Nanobody replacements against an ABM domain-containing protein

The target is an ABM domain-containing protein from Pseudomonadota: MTAMNVVHMRVKPGKEDDYVRLHQEMDIRSMPGGRNFWLIRSGERSFVVVGEWDSLEAMANARPAMVANLDKLRPLLEDLGGGRGLTEPWSGEVSLHVKP

The starting nanobody, numbered sequentially along its chain: QVQLQESGGGLVQPGGSLRLSCAASGSIFRFDFMGWYRQTPGNQRELVATITRKGITTYADSLKGRFTISRENAENTVYLQMNSLKPEDTAIYYCKYYGMDSRFKWYDYWGQGTQVTVSS

The predicted pose of the binder on its target:
């Protein structure tokens, strides 16, 4: 069953281009079971990463690589406040997929 | 709750070897991975290596070839074999456990750390 992870991040002022460049440089296609990955710009300094995976197990197995990539991004990230730290994540299995 | 018990640190001469171990106990998760971070004074903790239950490993780019991570699933124990140690490897080494619950939320747990000192 398809799984997805969604991560909201806010970038320090002036670091937006560096943030996008680091994502462009990541070899996300090397993650087993990864399907599609999107970087959504949801505001001037607000970004949402979306990953689509073959299964929950594939997503879970990719977590170490995702954490390693996040470690490279941390210098560019701003604390989200309210006790959230640098990232605000959601993940789970897709319950409904409507195709055109 | 997950508890982590680290061991194997100590003092060693340059070129020597150490094997760190970390046993996880308590409420072990169905999907998890374990790993090692290290920290020198005045710096953030940096990734050393991680390993999943299926044996998929990740290493910091600069440490490939000298350090090997392995895992014994029956004991929920992770090992870090550290060879050809250099003074630059001197740090506190922290075990880390990552688990995902039935609601797909990730939790992380840190050990208290074990000191590795490499000095001539």
């Amino acid at each position: 069953m398809t799984a997805m992870n969604v991560v909201h991040m806010r970038v320090k002022p002036g670091k937006e281009d560096d943030y996008v460049r680091l994502h462009q440089e990541m070899d996300i296609r090397s993650m087993p079971g990864g399907r599609n990955f999107w970087l959504i710009r949801s505001g001037e300094r607000s970004f949402v990463v979306v990953g689509e995976w073959d299964s929950l197990e594939a997503m879970a197995n990719a977590r170490p690589a995702m954490v390693a990539n996040l470690d490279k991004l941390r210098p560019l990230l701003e604390d989200l406040g309210g006790g959230r730290g640098l990232t605000e994540p959601w993940s789970g299995e897709v319950s409904l997929h409507v195709k055109p | 709750q997950v508890q982590l018990q680290e061991s194997g640190g100590g003092l060693v001469q340059p070129g020597g070897s150490l094997r760190l171990s970390c046993a996880a106990s308590g409420s072990i998760f169905r999907f998890d991975f374990m790993g090692w971070y290290r920290q020198t004074p005045g710096n953030q903790r940096e990734l050393v290596a991680t390993i999943t239950r299926k044996g998929i490993t990740t290493y910091a780019d600069s440490l490939k070839g000298r350090f090997t991570i392995s895992r014994e699933n029956a004991e929920n124990t992770v090992y870090l074999q550290m060879n050809s140690l250099k003074p630059e490897d001197t740090a506190i080494y922290y075990c880390k456990y990552y688990g995902m619950d039935s609601r797909f939320k990730w939790y992380d747990y840190w050990g208290q750390g074990t000191q590795v000192t490499v000095s001539s």

All structures and outcomes here are computed predictions, and none has been tested experimentally.

1. Lys96→Arg + Phe104→Gly, both in CDR3, give a far better predicted binder. The starting nanobody has no reliable pose. Now Arg96 forms a salt bridge with target Asp71, despite the like charge of target Arg74 nearby, and the backbone of Gly104 hydrogen-bonds to that of target Ser91. Losing the ring may let the loop approach this strand, though either replacement could drive the gain. This design becomes the parent.

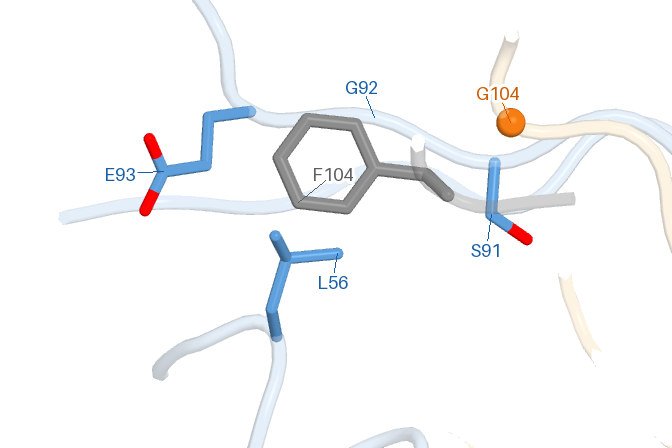
Phe104→Gly near target Leu56 and Ser91, with the old side chain gray, the new one orange and target residues blue. In every panel, a dashed line is a polar contact in that particular model; the text goes by what most predictions agree on, which may be fewer bonds.

2. Ile56→Tyr + Met100→Val + Arg103→Phe are expected to reduce affinity sharply. In CDR2, Tyr56 keeps isoleucine's contact with target Asn61. In CDR3, position 100 moves from target Leu56 to Arg63, and Phe103 only grazes the target. Binder Trp106 gains a contact, but Phe31, Tyr98 and Lys105 each lose one, suggesting a wider disturbance. The parent stays.

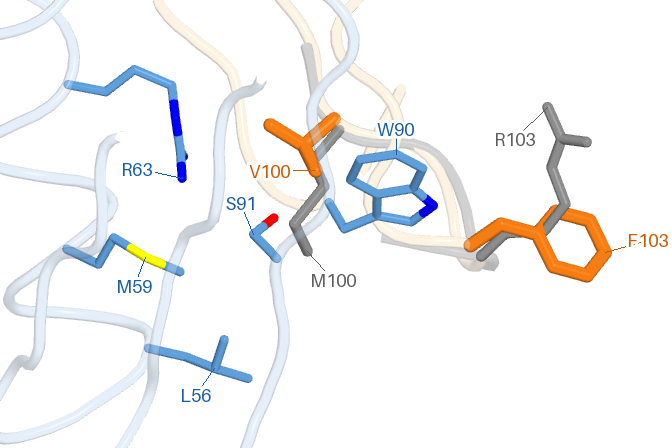
Met100→Val and Arg103→Phe with target Leu56, Arg63, Trp90 and Ser91.

3. With Phe33→Gly + Thr50→Pro, the nanobody is predicted to bind much more weakly, and no dependable pose remains. Phe33, in CDR1, lies against Arg63, Pro64 and Val67 on a target helix, a surface glycine cannot cover. Thr50, in CDR2, only brushes target Pro64, but proline there could distort the nanobody's backbone.

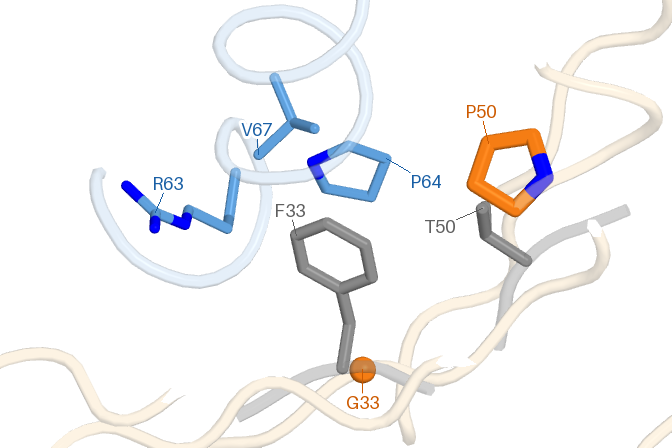
Phe33→Gly and Thr50→Pro beside target Arg63, Pro64 and Val67.

4. Arg96→Phe + Tyr98→Gly leave predicted affinity about the same. Phe96 trades the salt bridge for packing on target Val67, while Gly98 gives up tyrosine's contacts with target Arg63 and Val67. The nanobody shifts, bringing its framework residue Tyr37 onto the helix as its Phe33, Thr52 and Ile56 lose contacts. The gains may offset the losses, and the parent is kept.

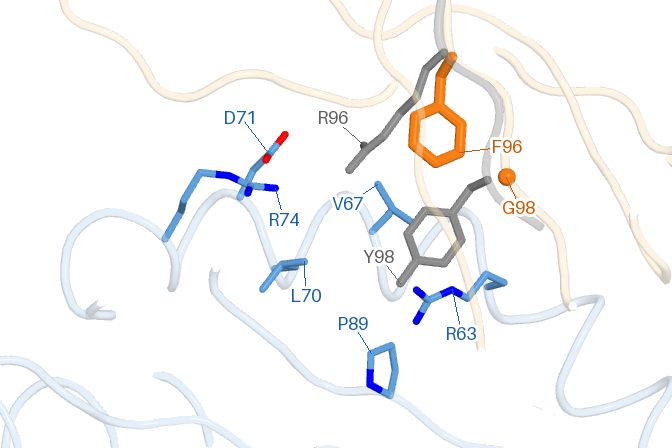
Arg96→Phe and Tyr98→Gly with target Arg63, Val67, Asp71 and Arg74.

5. Arg96→Gln + Tyr98→Met + Arg103→Lys make a much poorer predicted binder, with no reliable placement. Neutral glutamine cannot form a salt bridge with target Asp71, and methionine lacks tyrosine's hydroxyl for bonding to target Arg63. Round 4 tolerates losing both interactions, so the missing element may be a compensating contact.

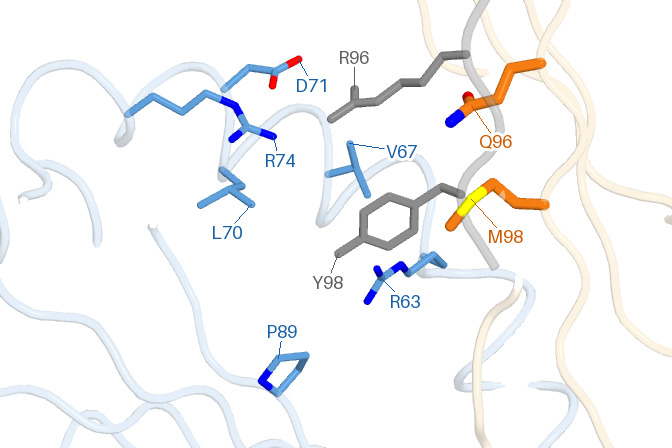
Arg96→Gln and Tyr98→Met near target Arg63, Val67 and Asp71.

6. After Thr52→Val + Lys105→Val + Trp106→Tyr, expected affinity falls steeply. Val52, in CDR2, adds target Asn61 to its Pro64 contact, but Val105 loses lysine's packing on target Trp90. Tyr106 hydrogen-bonds to target Arg63, yet drops tryptophan's bonds to Pro89 and Ser91. Binder Gly104 also releases Ser91, so a loosened grip on the strand is a plausible cause.

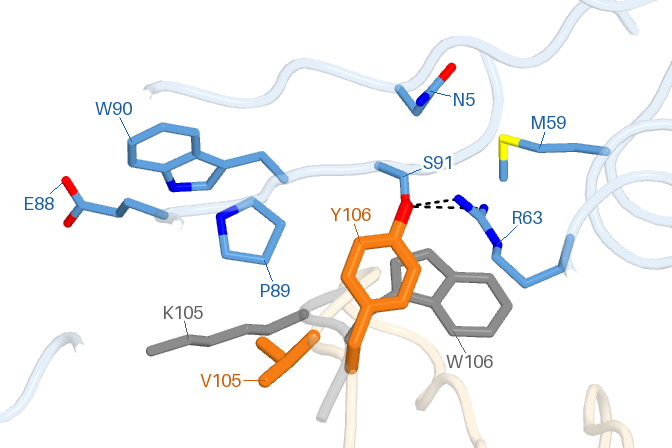
Lys105→Val and Trp106→Tyr with target Arg63, Pro89, Trp90 and Ser91.

7. Phe31→Ser + Tyr98→Val + Trp106→Leu are expected to enhance affinity. Ser31, in CDR1, abandons packing on target Leu56, Glu57 and Ala60, and Val98 makes no lasting contact. Leu106 leaves the strand for target Val67, a good hydrophobic match. The pose shifts: binder Met100 settles on target Arg63, and Arg103 takes over from Gly104 in backbone bonding to target Ser91. Shedding three aromatic side chains may allow a better fit. This is the new parent.

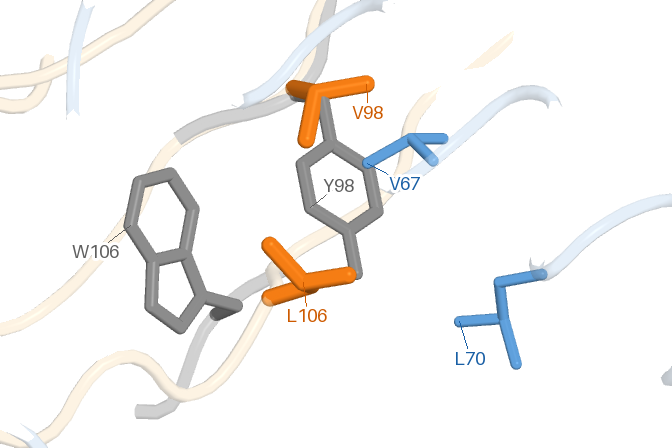
Trp106→Leu and Tyr98→Val near target Val67 and Leu70, with the old binder laid onto the new pose.

8. Lys54→Gly + Arg96→Lys yield a far poorer predicted binder that lacks a trustworthy pose. Lys54, in CDR2, has only marginal contact with target Glu57. Lys96 keeps the positive charge, but may not reproduce the reach and hydrogen-bond geometry of arginine at target Asp71.

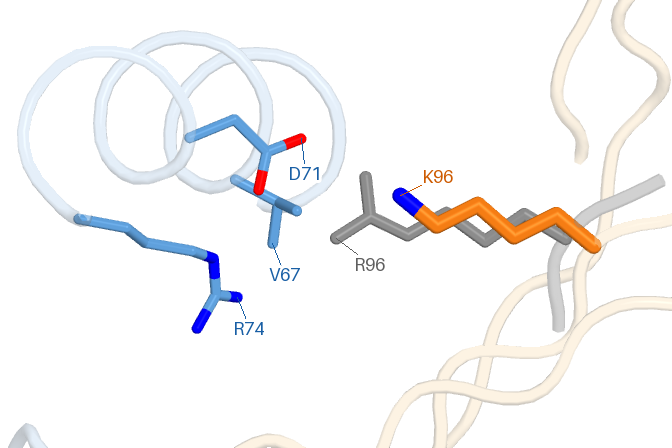
Arg96→Lys with target Val67, Asp71 and Arg74.

9. Arg96→Lys + Gly104→Phe are predicted to bind much more weakly. They undo round 1, and the pose is again uncertain. The smaller aromatic load inherited from round 7 evidently cannot make up for changing both the partner of target Asp71 and the glycine beside target Ser91.

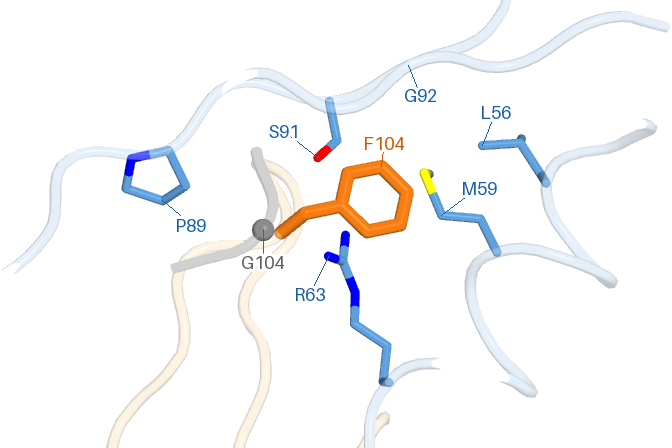
Gly104→Phe near target Arg63, Pro89 and Ser91.

10. For Lys54→Arg + Gly104→Tyr, the prediction is a large loss of affinity. The new contacts look attractive: Arg54 forms a salt bridge with target Glu57, and Tyr104 packs against target Ser91. However, binder Arg103 loses its backbone hydrogen bonds to Ser91, perhaps because the neighboring ring holds the loop away.

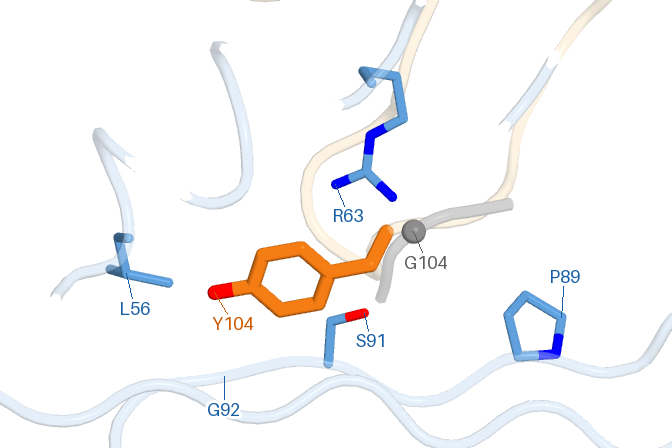
Gly104→Tyr with target Arg63, Pro89 and Ser91.

11. Arg96→Thr + Gly104→Val are expected to reduce affinity greatly, and leave no convincing pose. Threonine is short and uncharged, so it cannot keep the salt bridge to target Asp71. Branched valine restricts the backbone where glycine may need to bend.

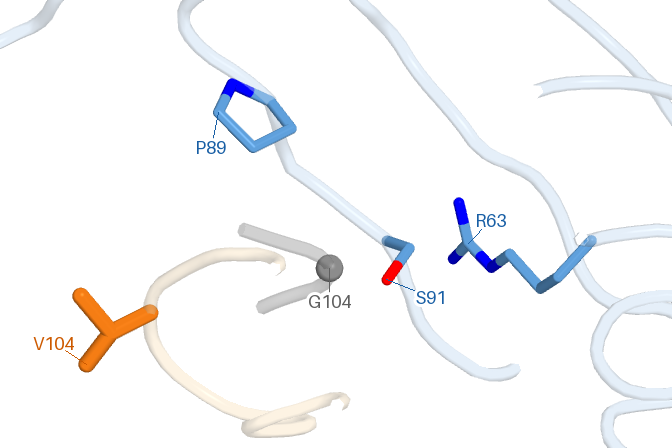
Gly104→Val near target Arg63, Pro89 and Ser91, with the variant laid onto the earlier design's pose.

12. Phe29→Gly + Gly104→Phe + Asp108→Glu produce a much poorer predicted binder. Position 29, in CDR1, has no lasting target contact either way, and Glu108, in CDR3, preserves aspartate's salt bridge to target Arg74. Phe104 rests on target Ser91, while binder Arg103 loses its backbone bonds there, echoing round 10. New contacts from binder Lys105 and Leu106 do not appear to compensate.

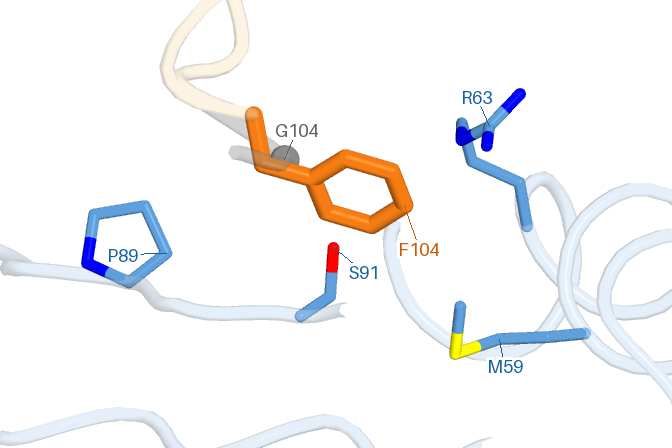
Gly104→Phe beside target Met59, Arg63, Pro89 and Ser91.

13. The variant with Phe33→Thr + Lys54→Tyr + Lys105→Arg is predicted to bind far more weakly and has no settled pose. Threonine is probably too small to replace the ring across target Arg63, Pro64 and Val67. The other replacements alter a glancing contact with target Glu57 and packing on target Pro89, and may contribute.

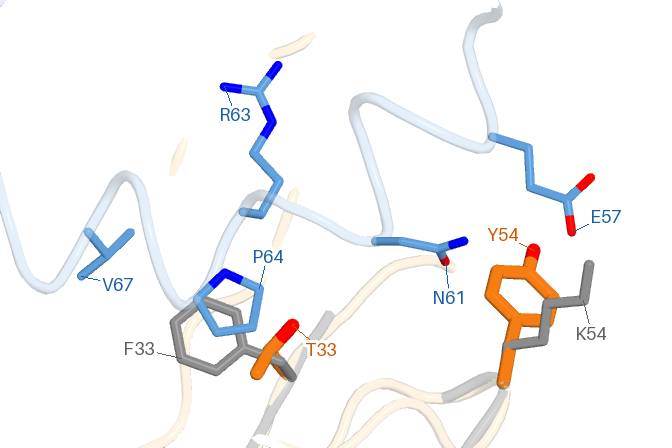
Phe33→Thr and Lys54→Tyr with target Glu57, Arg63, Pro64 and Val67, the variant laid onto the earlier design's pose.

14. Phe33→Glu + Ile56→Ser + Gly104→Lys bring a steep drop in expected affinity, with no credible pose. Glutamate might pair with target Arg63, but suits the nonpolar Pro64 and Val67 poorly. Ser56 shortens a residue that only skims target Asn61, and Lys104 adds bulk and positive charge near target Arg63.

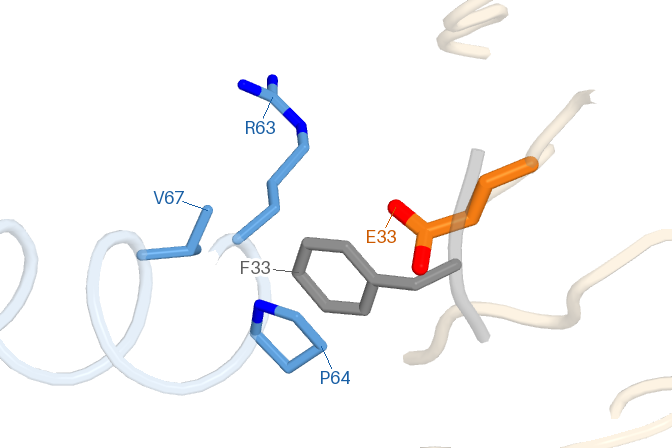
Phe33→Glu against target Arg63, Pro64 and Val67.

15. With Ile56→Tyr + Arg103→Thr + Gly104→Trp, predicted binding is much weaker. Tyr56 packs on target Asn61, and Trp104 covers target Met59, Arg63, Pro89 and Ser91, hydrogen-bonding to the last. But Thr103 merely brushes the strand, where arginine has a salt bridge to target Glu88 and hydrogen bonds to Pro89 and Ser91. The extra packing seems a poor substitute for those polar links.

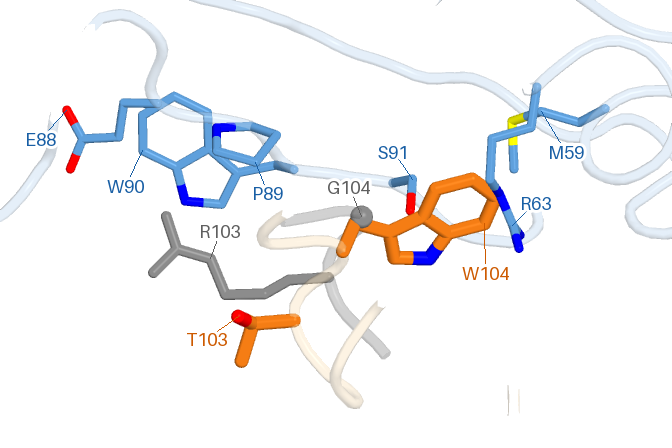
Arg103→Thr and Gly104→Trp with target Met59, Arg63, Glu88, Pro89 and Ser91.

16. Arg103→Tyr + Gly104→Asp + Leu106→Arg are expected to cut affinity heavily, and the pose becomes unreliable. Tyrosine removes the charge that pairs with target Glu88, aspartate replaces the flexible glycine, and Arg106 puts a charge where leucine meets hydrophobic target Val67. Any of these could be responsible.

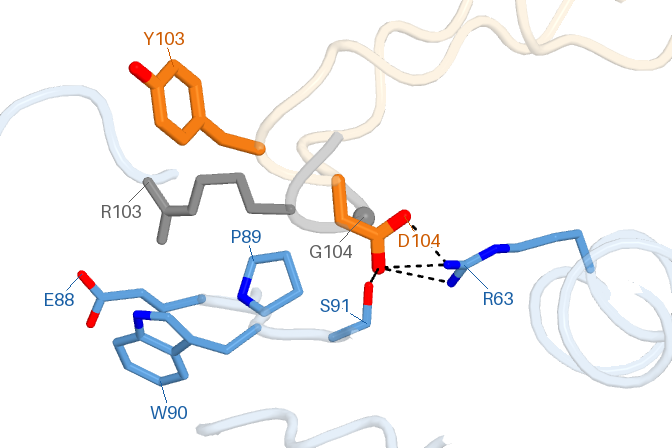
Arg103→Tyr and Gly104→Asp near target Arg63, Glu88, Pro89 and Ser91.

17. Phe33→Tyr + Met100→Arg result in a far poorer predicted binder, without a dependable pose. Tyr33 keeps the ring but adds a hydroxyl that may not fit against the helix. Arg100 could be repelled by target Arg63, on which methionine packs, so the hydroxyl alone cannot be blamed.

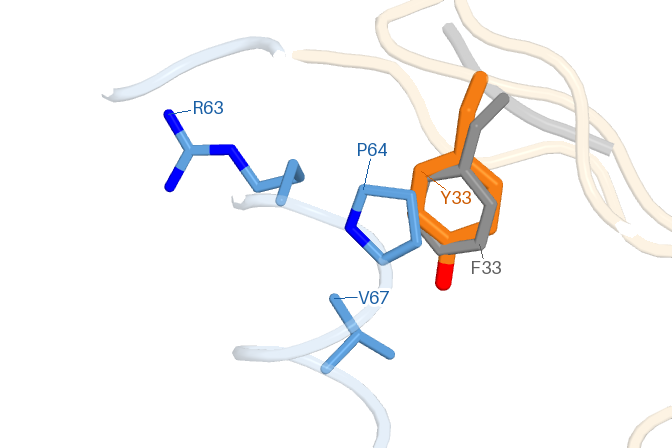
Phe33→Tyr with target Arg63, Pro64 and Val67.

18. A nanobody carrying Met100→Thr + Asp108→Glu is predicted to bind more tightly. Thr100 makes lighter contact with target Arg63 than methionine does. Glu108, like aspartate, forms a salt bridge with target Arg74 and sits near the like-charged target Asp71. Its extra length might ease that pairing, but the contacts do not explain the gain. Both replacements pass into the parent.

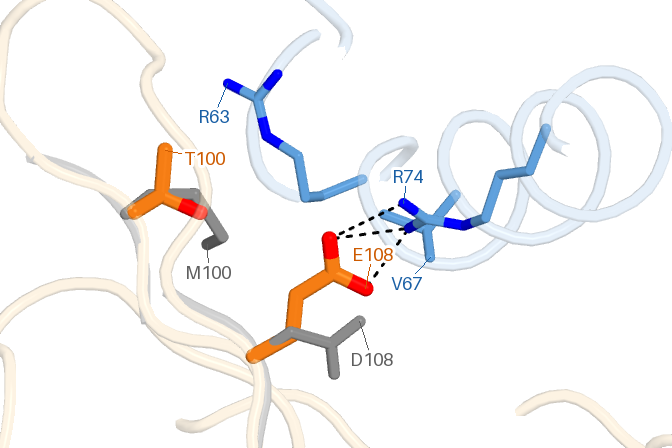
Met100→Thr and Asp108→Glu with target Arg63, Val67 and Arg74.

19. Phe33→Met + Thr50→Asn + Arg96→Phe are expected to reduce affinity markedly, leaving no reliable pose. Methionine is hydrophobic but lacks a flat face for the helix, and Asn50 alters a faint contact with target Pro64. Phe96 forfeits the salt bridge to target Asp71, a loss tolerated in round 4 with different neighbors. The parent stands.

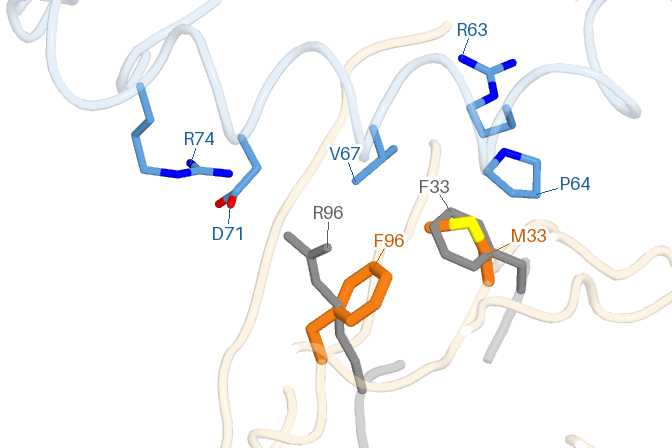
Phe33→Met and Arg96→Phe beside target Arg63, Pro64, Val67 and Asp71.

The best design comes from round 18 and carries Phe31→Ser + Lys96→Arg + Tyr98→Val + Met100→Thr + Phe104→Gly + Trp106→Leu + Asp108→Glu. It is a far better predicted binder than the start, with a confidently modelled interface.

Its sequence is: QVQLQESGGGLVQPGGSLRLSCAASGSIFRSDFMGWYRQTPGNQRELVATITRKGITTYADSLKGRFTISRENAENTVYLQMNSLKPEDTAIYYCRYVGTDSRGKLYEYWGQGTQVTVSS

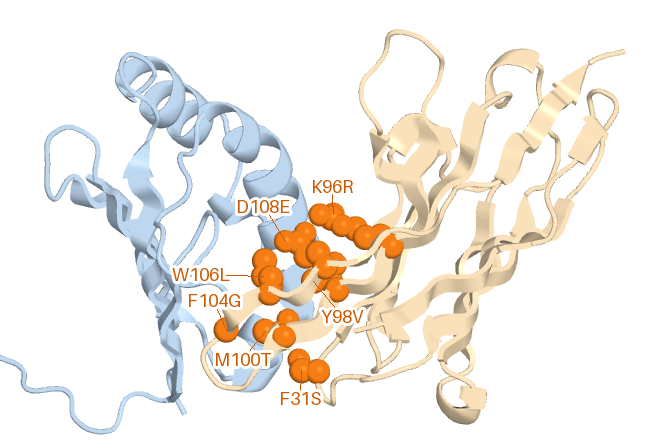
The final complex, with the target pale blue, the binder pale orange and side chains that differ from the start as orange spheres.

On the target's helical face, the predictions favor nonpolar packing flanked by complementary charges. Binder Phe33 covers target Arg63, Pro64 and Val67, supported by Thr52 on Pro64, Ile56 on Asn61 and Leu106 on Val67. Binder Arg96 pairs with target Asp71, and an acidic residue at binder position 108 pairs with target Arg74.

Along the target's strand, they favor close backbone contact. Binder Arg103 hydrogen-bonds to target Pro89 and Ser91, with glycine beside it at 104, while binder Lys105 packs on Pro89 and bonds to the backbone of target Arg84. Modest side chains suffice at binder positions 31, 98 and 100.

The predictions argue against replacing binder Phe33 or Arg103, putting any of the tested side chains at 104, or exchanging Arg96 for lysine or a neutral polar residue. Replacements always come in groups here, so these preferences are inferred from recurring patterns. The clearest is that added bulk and new contacts repeatedly accompany weaker predicted binding when the backbone bonds to target Ser91 are lost.